Tuning a nanobody against a YwqK family antitoxin

The target was a toxin-antitoxin system YwqK family antitoxin from Ignavibacteriota, possibly just one domain of the full protein. The site lay mostly on beta strands, with some loop residues, and mixed aromatic and other hydrophobic side chains with charged ones. The binder was a 119-residue nanobody (VHH). All structures and binding effects here were computed, and none were measured.

Target sequence: MIGAIACSEFGCTDSGQVNLSDVEVEKGNPKLNVEQGILYMEKVPFNGRVVEYYDNGQRKYATSYRDGKAEGTAEGWYSDGTKMEERFYKDGKKEGTHRGWWENGTEQFEYHFANDLSEGSLREWYADGTLFRSFNYVSGEEEGTQQMWNSDGSIKANYVVRSGRRYGTLGAKPCSGTGGTEDEPEAENVAVKE

Starting nanobody: QVQLVESGGGLVQAGGSLRLSCAASGIIFDLNDNGWYRQAPGKERELVAGIAAIDDRTYYADSVKGRFTISRDNAKNTVYLQMNSLKPEDTAVYYCAAREHSDGDFDYWGQGTQVTVSS

Computed backbone of the complex, before any changes:
């Protein structure tokens, strides 16, 4: 009947061929199979997007794949269609800047990755736009200033990590010397640098 | 030396209730995301409930919404899972977990507590 591939679902190509990078399949499609971390479509490493839906038919997640590994964008939405998150992958690993938003559209998080490891800043916000967490990482490890706040703006945590060791206040009461003179006082109470 | 210790599992009839507890040392639950996972024999481990460090926002698997409640007692450094209207399908080993930020895998795990729901 029809010898050519229809292009209406996936956009047109010059030859009438479907561009495999534009293929979308639903999560849970029985032809999809993960083997040793590679997503296959009928034994072929998948190229395209896998889409998950809410019961109301709205998109929930869409993840791009190349040769069966996450590659490029991955997006998530709330059930009313507003953007929830935007993530990036390279060769199946987290890469670049990952962002999330609250239901009201304000930024919820901003993370940075290189080769699956946290790298640089990690920021998280309350829904009113005030800062909740401000951490820093080098190659997946905390390094430098690490801060958290309660919703009223008061400090929840405020410490510095240097070579794997924490200096400062960790949410609870700080260590303090009491009773005067013979304290073993201050290894844990080094002030946070500016 | 992070240690998470679950308790409160056991055998219960369908329609009954249990409360699981997870006590922590070496980590401050108030600064971290916490979760409960479960694994039935022959199945993959699945998220049941979570509580975020930010505003104690909670989230639940669809299969347990309305029946289970996660909560946290920061003074006791303890997380709870109240499980009501239990079903045989809820039979699993339940694990407490913690992570230091919302975009990471859970890094710390308890040894698990068995919950068995008889029909």
């Amino acid at each position: 009947m029809i010898g050519a591939i229809a292009c209406s679902e996936f956009g047109c190509t010059d030859s009438g061929q479907v561009n495999l990078s534009d293929v979308e399949v639903e999560k849970g499609n029985p032809k999809l199979n993960v083997e040793q971390g590679i997503l296959y479509m009928e034994k072929v490493p998948f190229n395209g997007r896998v889409v998950e839906y809410y019961d109301n038919g709205q998109r929930k997640y869409a993840t791009s794949y190349r040769d069966g590994k996450a590659e490029g964008t991955a997006e998530g939405w709330y059930s009313d269609g507003t953007k929830m998150e935007e993530r990036f992958y390279k060769d199946g690993k987290k890469e670049g800047t990952h962002r999330g938003w609250w239901e009201n559209g304000t930024e919820q998080f901003e993370y940075h990755f290189a080769n699956d490891l946290s790298e640089g800043s990690l920021r998280e916000w309350y829904a009113d736009g005030t800062l909740f967490r401000s951490f820093n990482y080098v190659s997946g490890e905390e390094e430098g200033t690490q801060q958290m706040w309660n919703s009223d703006g008061s400090i929840k945590a405020n410490y510095v990590v240097r070579s794997g060791r924490r200096y400062g206040t960790l949410g609870a009461k700080p260590c303090s010397g009491t009773g005067g003179t013979e304290d073993e006082p201050e290894a844990e109470n080094v002030a946070v640098k500016e | 030396q992070v240690q998470l210790v679950e308790s409160g599992g056991g055998l219960v009839q369908a329609g009954g209730s249990l409360r699981l507890s997870c006590a922590a040392s070496g980590i401050i639950f108030d600064l971290n995301d916490n979760g409960w996972y479960r694994q039935a024999p022959g199945k993959e481990r699945e998220l049941v409930a979570g509580i975020a460090a930010i505003d104690d926002r909670t989230y639940y698997a669809d299969s347990v919404k309305g029946r289970f409640t996660i909560s946290r007692d920061n003074a006791k450094n303890t997380v709870y899972l109240q499980m009501n209207s239990l079903k045989p399908e809820d039979t699993a080993v339940y694990y407490c977990a913690a992570r230091e930020h919302s975009d990471g895998d859970f890094d710390y795990w308890g040894q698990g507590t068995q919950v068995t729901v008889s029909s």

Numbering runs sequentially along each chain and follows no antibody scheme. Every swap was in the binder, and each mutant was compared with the parent sequence, meaning the best design up to that point.

The first mutant was A53E/I54F, and the predicted verdict was greatly reduced binding. In CDR2, A53 had rested against target F132, while I54 sat among target W102, Y126 and F132. The mutant could not be placed reliably, so its new contacts are unknown. A charge and a bulkier ring may have been too much for this aromatic patch.

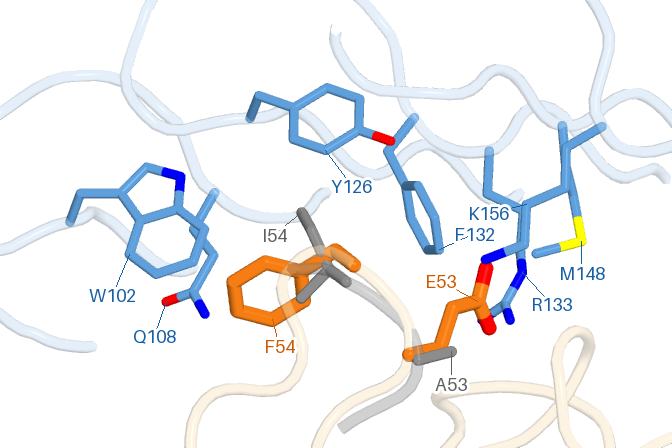
A53E/I54F laid onto the parent's pose near target W102, Y126 and F132, with old side chains gray, new ones orange and target residues blue. Here and below, any dashes link polar atoms that lie close in one sampled model; the discussion ignores those that don't recur across predictions.

For L31E/D103E, predicted affinity was compromised. L31 in CDR1 had touched target M148 and K156, with a backbone hydrogen bond to target R133. D103 in CDR3 had made a salt bridge to target R87 and a backbone hydrogen bond to target K94, and lay against target Y111 and F113. No dependable pose emerged. Putting a charge into a hydrophobic contact seems the harsher change, though lengthening the acid at 103 could also have mattered.

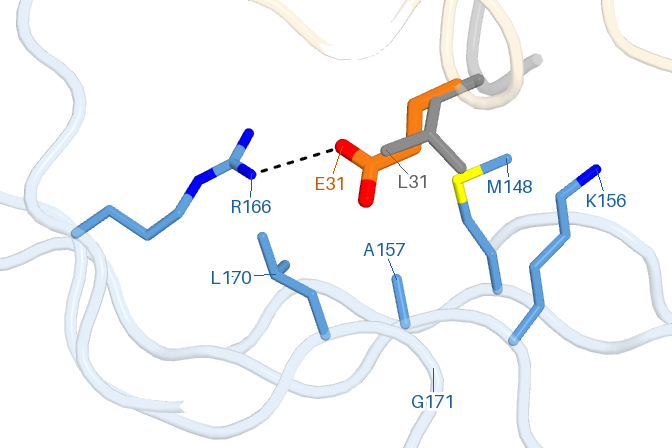
L31E beside target M148, K156 and A157.

The model said I54K/H101W weakened the interface. I54 had occupied the aromatic patch, and H101 in CDR3 had leaned on target L122. With the mutant's placement uncertain, I can only suggest that lysine was costly to bury among the rings, or that tryptophan needed more room than histidine.

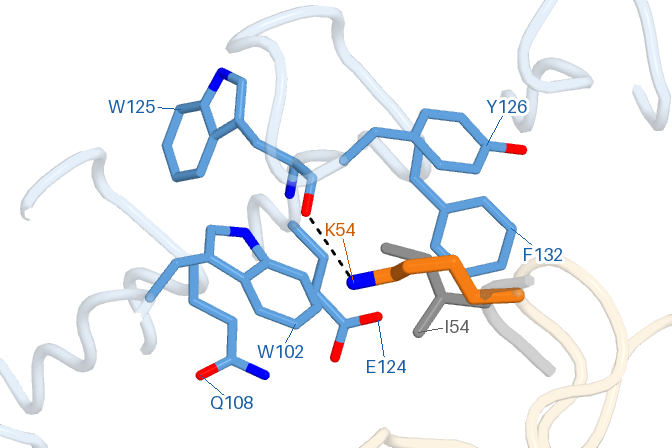
I54K near target W102, Y126 and F132.

Given D30F/H101G, the binder was expected to bind far worse. D30 in CDR1 had held target K156 through both a salt bridge and a backbone hydrogen bond. Phenylalanine cannot pair with that charge, and glycine at 101 has no side chain to offer target L122. Either loss could have contributed, but there was no trustworthy pose to check.

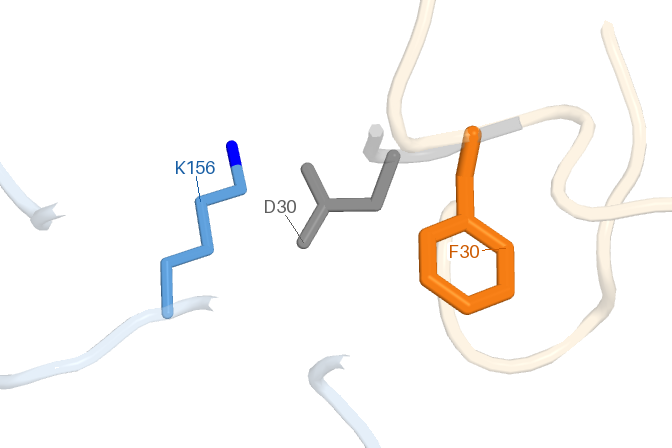
D30F laid onto the parent's pose next to target K156.

The computed verdict on I54F/S102D was sharply reduced binding. S102 in CDR3 had hydrogen-bonded to target Y111 and E124, so an aspartate there would probably have faced a like charge. The mutant found no convincing placement. Phenylalanine again replaced the isoleucine at the aromatic patch, but again with a partner, leaving its own effect unresolved.

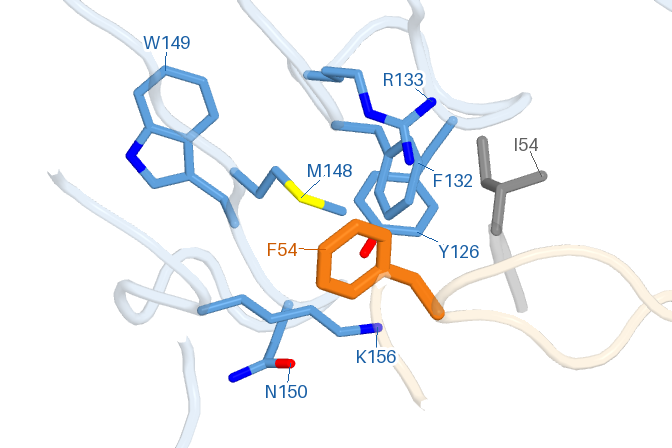
I54F overlaid on the parent's pose, with target Y126, F132 and M148.

A53Y/S102W came out with severely compromised predicted affinity. Both swaps put large rings where small residues had met the target, A53 at target F132 and S102 at target Y111 and E124. Crowding is the natural guess, although the modelled complex was too uncertain to show it.

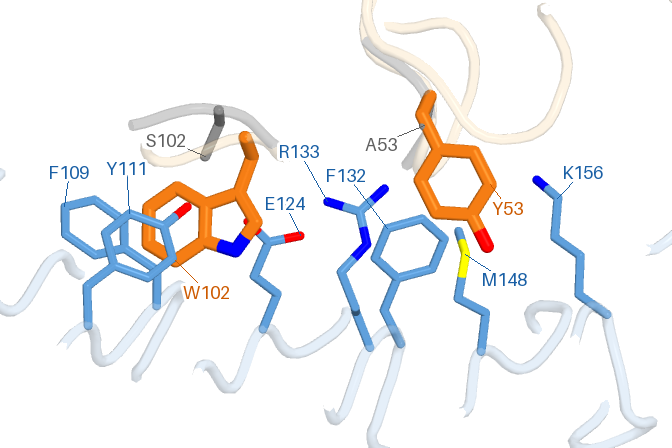
A53Y/S102W laid onto the parent's pose among target Y111, E124 and F132.

According to the model, D55E/E100Q strengthened the interface. In CDR2, E55 lay against target Y126 just as the aspartate had. In CDR3, E100 had formed a salt bridge with target R166 but also sat close to the negative target E142, whereas neutral Q100 only brushed those residues and target R133. Relief of that repulsion may have outweighed the lost salt bridge, though neither swap was tested alone.

This mutant became the parent sequence. Its pose had shifted: binder D103 lost target F113 but now had salt bridges to target R87 and K94, binder L31 lay against target M148, K156 and A157, and binder S102 only grazed its neighbours on the target.

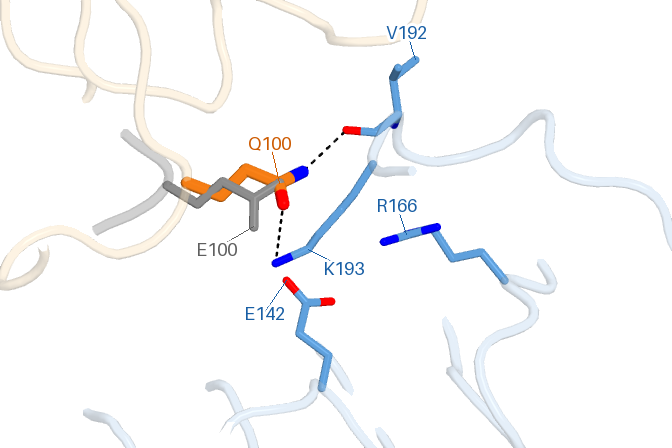
E100Q near target E142 and R166.

With I27Y/L31G added, the nanobody was predicted to bind worse. Position 27 in CDR1 made no lasting contact as either residue. In a shifted pose, G31 made a backbone hydrogen bond to target R133 but gave up the leucine's packing against target M148, K156 and A157. That loss is the likelier cause, and a new salt bridge from binder R57 to target E103 apparently did not make up for it.

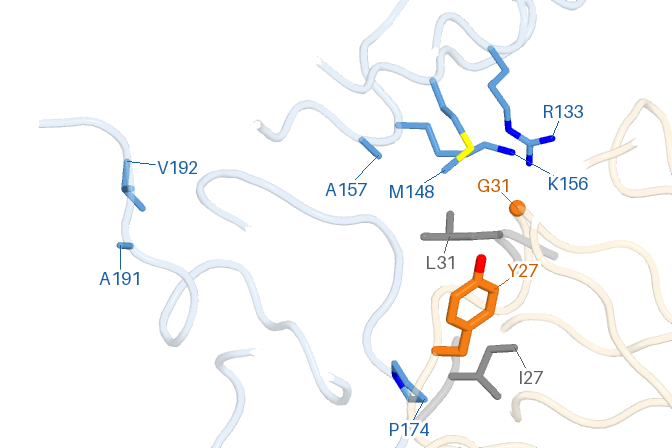
I27Y/L31G with target R133, M148, K156 and A157.

For A53L/S102G, the modelled verdict was much reduced binding. A53 had still been against target F132, and S102 had been in light contact with target Y111, E124 and R133. No reliable pose came back. Leucine suits an aromatic surface chemically, so its size is the more plausible problem, while glycine may have made CDR3 too flexible.

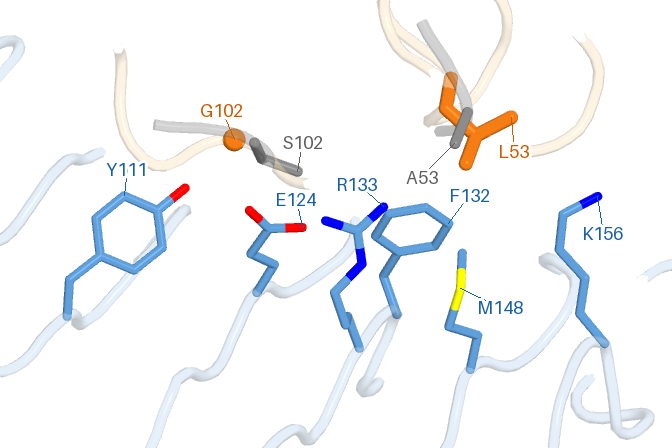
A53L/S102G near target Y111, E124, F132 and R133.

Predicted affinity for A53E/Y108N was badly compromised. Position 108 in CDR3 had no persistent contact before or after. The nanobody took a different pose, in which E53 left target F132, formed salt bridges with target R87 and K94, and touched target Y111. Those had been the partners of binder D103, which suggests the new acid fitted poorly in the original arrangement. Attractive salt bridges can mislead when the whole binder has moved to make them.

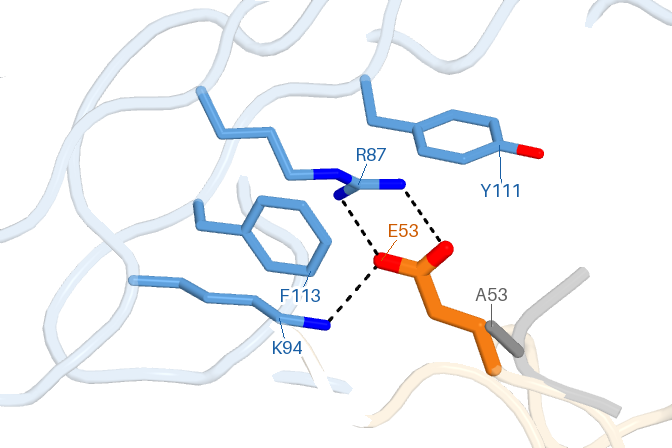
A53E with the old binder laid onto the new pose, beside target R87, K94 and Y111.

The model had L31W/A53E weakening the interface greatly. Tryptophan replaced the leucine that had fitted against target M148, K156 and A157, and glutamate again replaced the alanine at target F132. The new contacts could not be established. Every mutant that enlarged position 53 had fared far worse, which pointed to a tight space there, although each carried another swap.

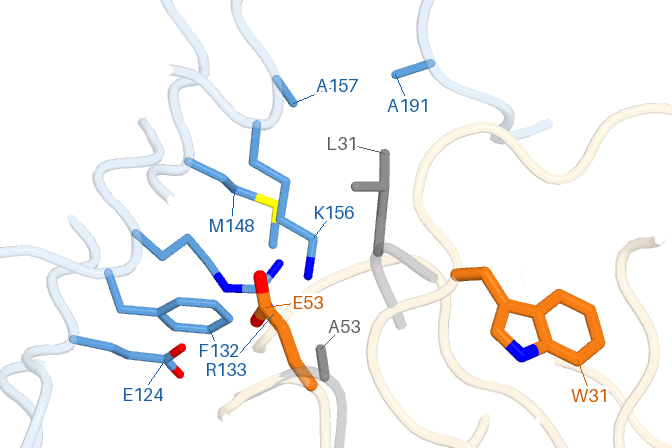
L31W/A53E overlaid on the parent's pose near target F132, M148, K156 and A157.

Given G26N/L31M, the binder was expected to bind about as well as before. Position 26 in CDR1 had no stable contact either way. With a shift in pose, M31 kept target M148 and A157, exchanged target K156 for Y159 and G171, and made a backbone hydrogen bond to target R133. A flexible hydrophobic residue of similar size seemed a fair substitute for leucine, but the parent sequence stayed as it was.

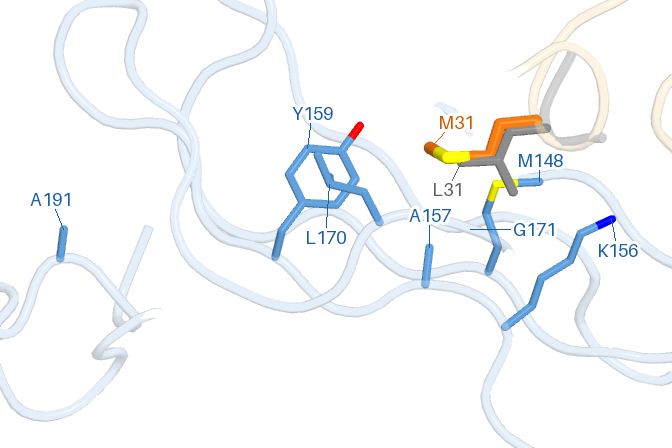
L31M among target M148, A157, Y159 and G171.

The predicted verdict on D30N/H101M was a large drop in binding. Asparagine has roughly the shape of D30 but lacks the charge that had paired with target K156. Methionine removed the histidine ring that had rested on target L122. Without a credible pose, the two effects could not be separated.

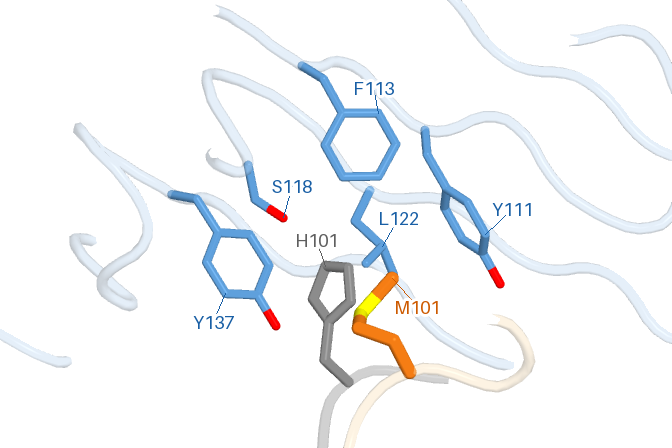
H101M laid onto the parent's pose near target F113, S118, L122 and Y137.

With D30S/Q100D, computed affinity was heavily compromised. Serine could not keep the salt bridge to target K156, and aspartate put a negative charge back where Q100 had skirted target E142. Both are plausible liabilities, though this mutant also lacked a dependable placement.

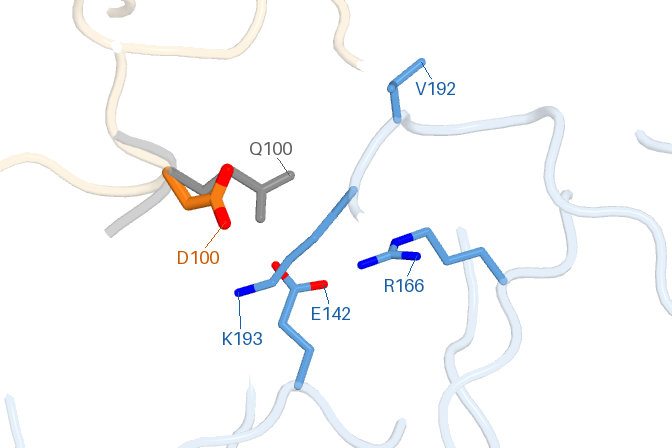
Q100D overlaid on the parent's pose beside target E142 and R166.

The model said I28E/D103W left the interface about as strong as before. In CDR1, I28 had only grazed target V192, while E28 settled against target L170. W103 gave up the salt bridges to target R87 and K94 and instead lay against those residues and target F109, Y111 and F113. The pose shifted, and binder D30 lost its salt bridge to target K156. Broader packing may have offset the lost charge pairs. These swaps were not carried forward.

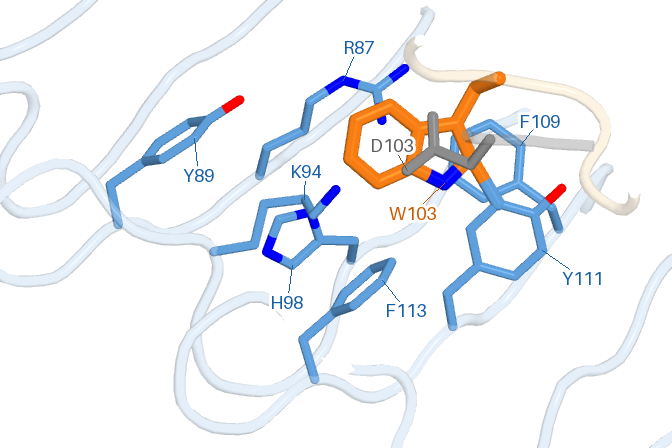
D103W among target R87, K94, F109, Y111 and F113.

With A52S/S102P, the nanobody was predicted to bind far better. Position 52 in CDR2 had no consistent target contact as alanine or serine. Where S102 had made only glancing contact, P102 nestled against target Y111, L122, E124 and R133. As the pose shifted, binder A53 gained a backbone hydrogen bond to target K156, and binder D103 regained target F113. Proline's compact ring may have filled the space while stiffening CDR3, which would fit the poor showing of mutants with charged aspartate, bulky tryptophan or flexible glycine there. An indirect contribution from S52 cannot be excluded. Both swaps were kept.

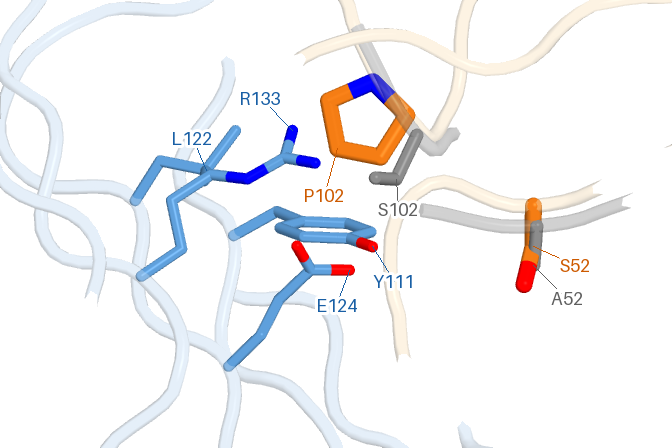
A52S/S102P with target Y111, L122, E124 and R133.

That made A52S/D55E/E100Q/S102P the best design overall. Its predicted binding was far better than the starting nanobody's, with moderate confidence in the modelled interface.

Final nanobody: QVQLVESGGGLVQAGGSLRLSCAASGIIFDLNDNGWYRQAPGKERELVAGISAIEDRTYYADSVKGRFTISRDNAKNTVYLQMNSLKPEDTAVYYCAARQHPDGDFDYWGQGTQVTVSS

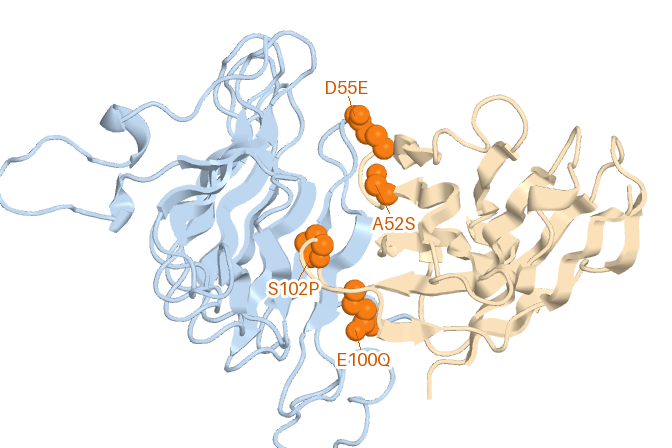
The whole final complex, with the target pale blue, the binder pale orange and the side chains that differ from the start as orange spheres.

Because the swaps came in pairs, what this target wants at any one position is an inference. In CDR1, the predictions favored aspartate at 30 facing target K156, although one mutant lost that salt bridge at no net cost. At 31 they favored a medium-sized hydrophobic residue, leucine or methionine, against target M148 and A157. In CDR2, they favored a small alanine at 53 against target F132 and isoleucine at 54 among target W102, Y126 and F132, with binder E55 and R57 touching the same aromatic patch.

In CDR3, the predictions favored neutral glutamine at 100 near target E142, and histidine at 101, which in the final design touched target F113, L122 and Y137 and hydrogen-bonded to target S118. They favored proline at 102 against target Y111, L122, E124 and R133. Aspartate at 103 paired with target R87 and K94, though tryptophan appeared to be tolerated through packing. The changes to avoid, on these predictions, were enlarging 53, putting a charge or a large ring at 31, 54 or 102, cutting 31, 101 or 102 back to glycine, and replacing the aspartate at 30 with a neutral residue.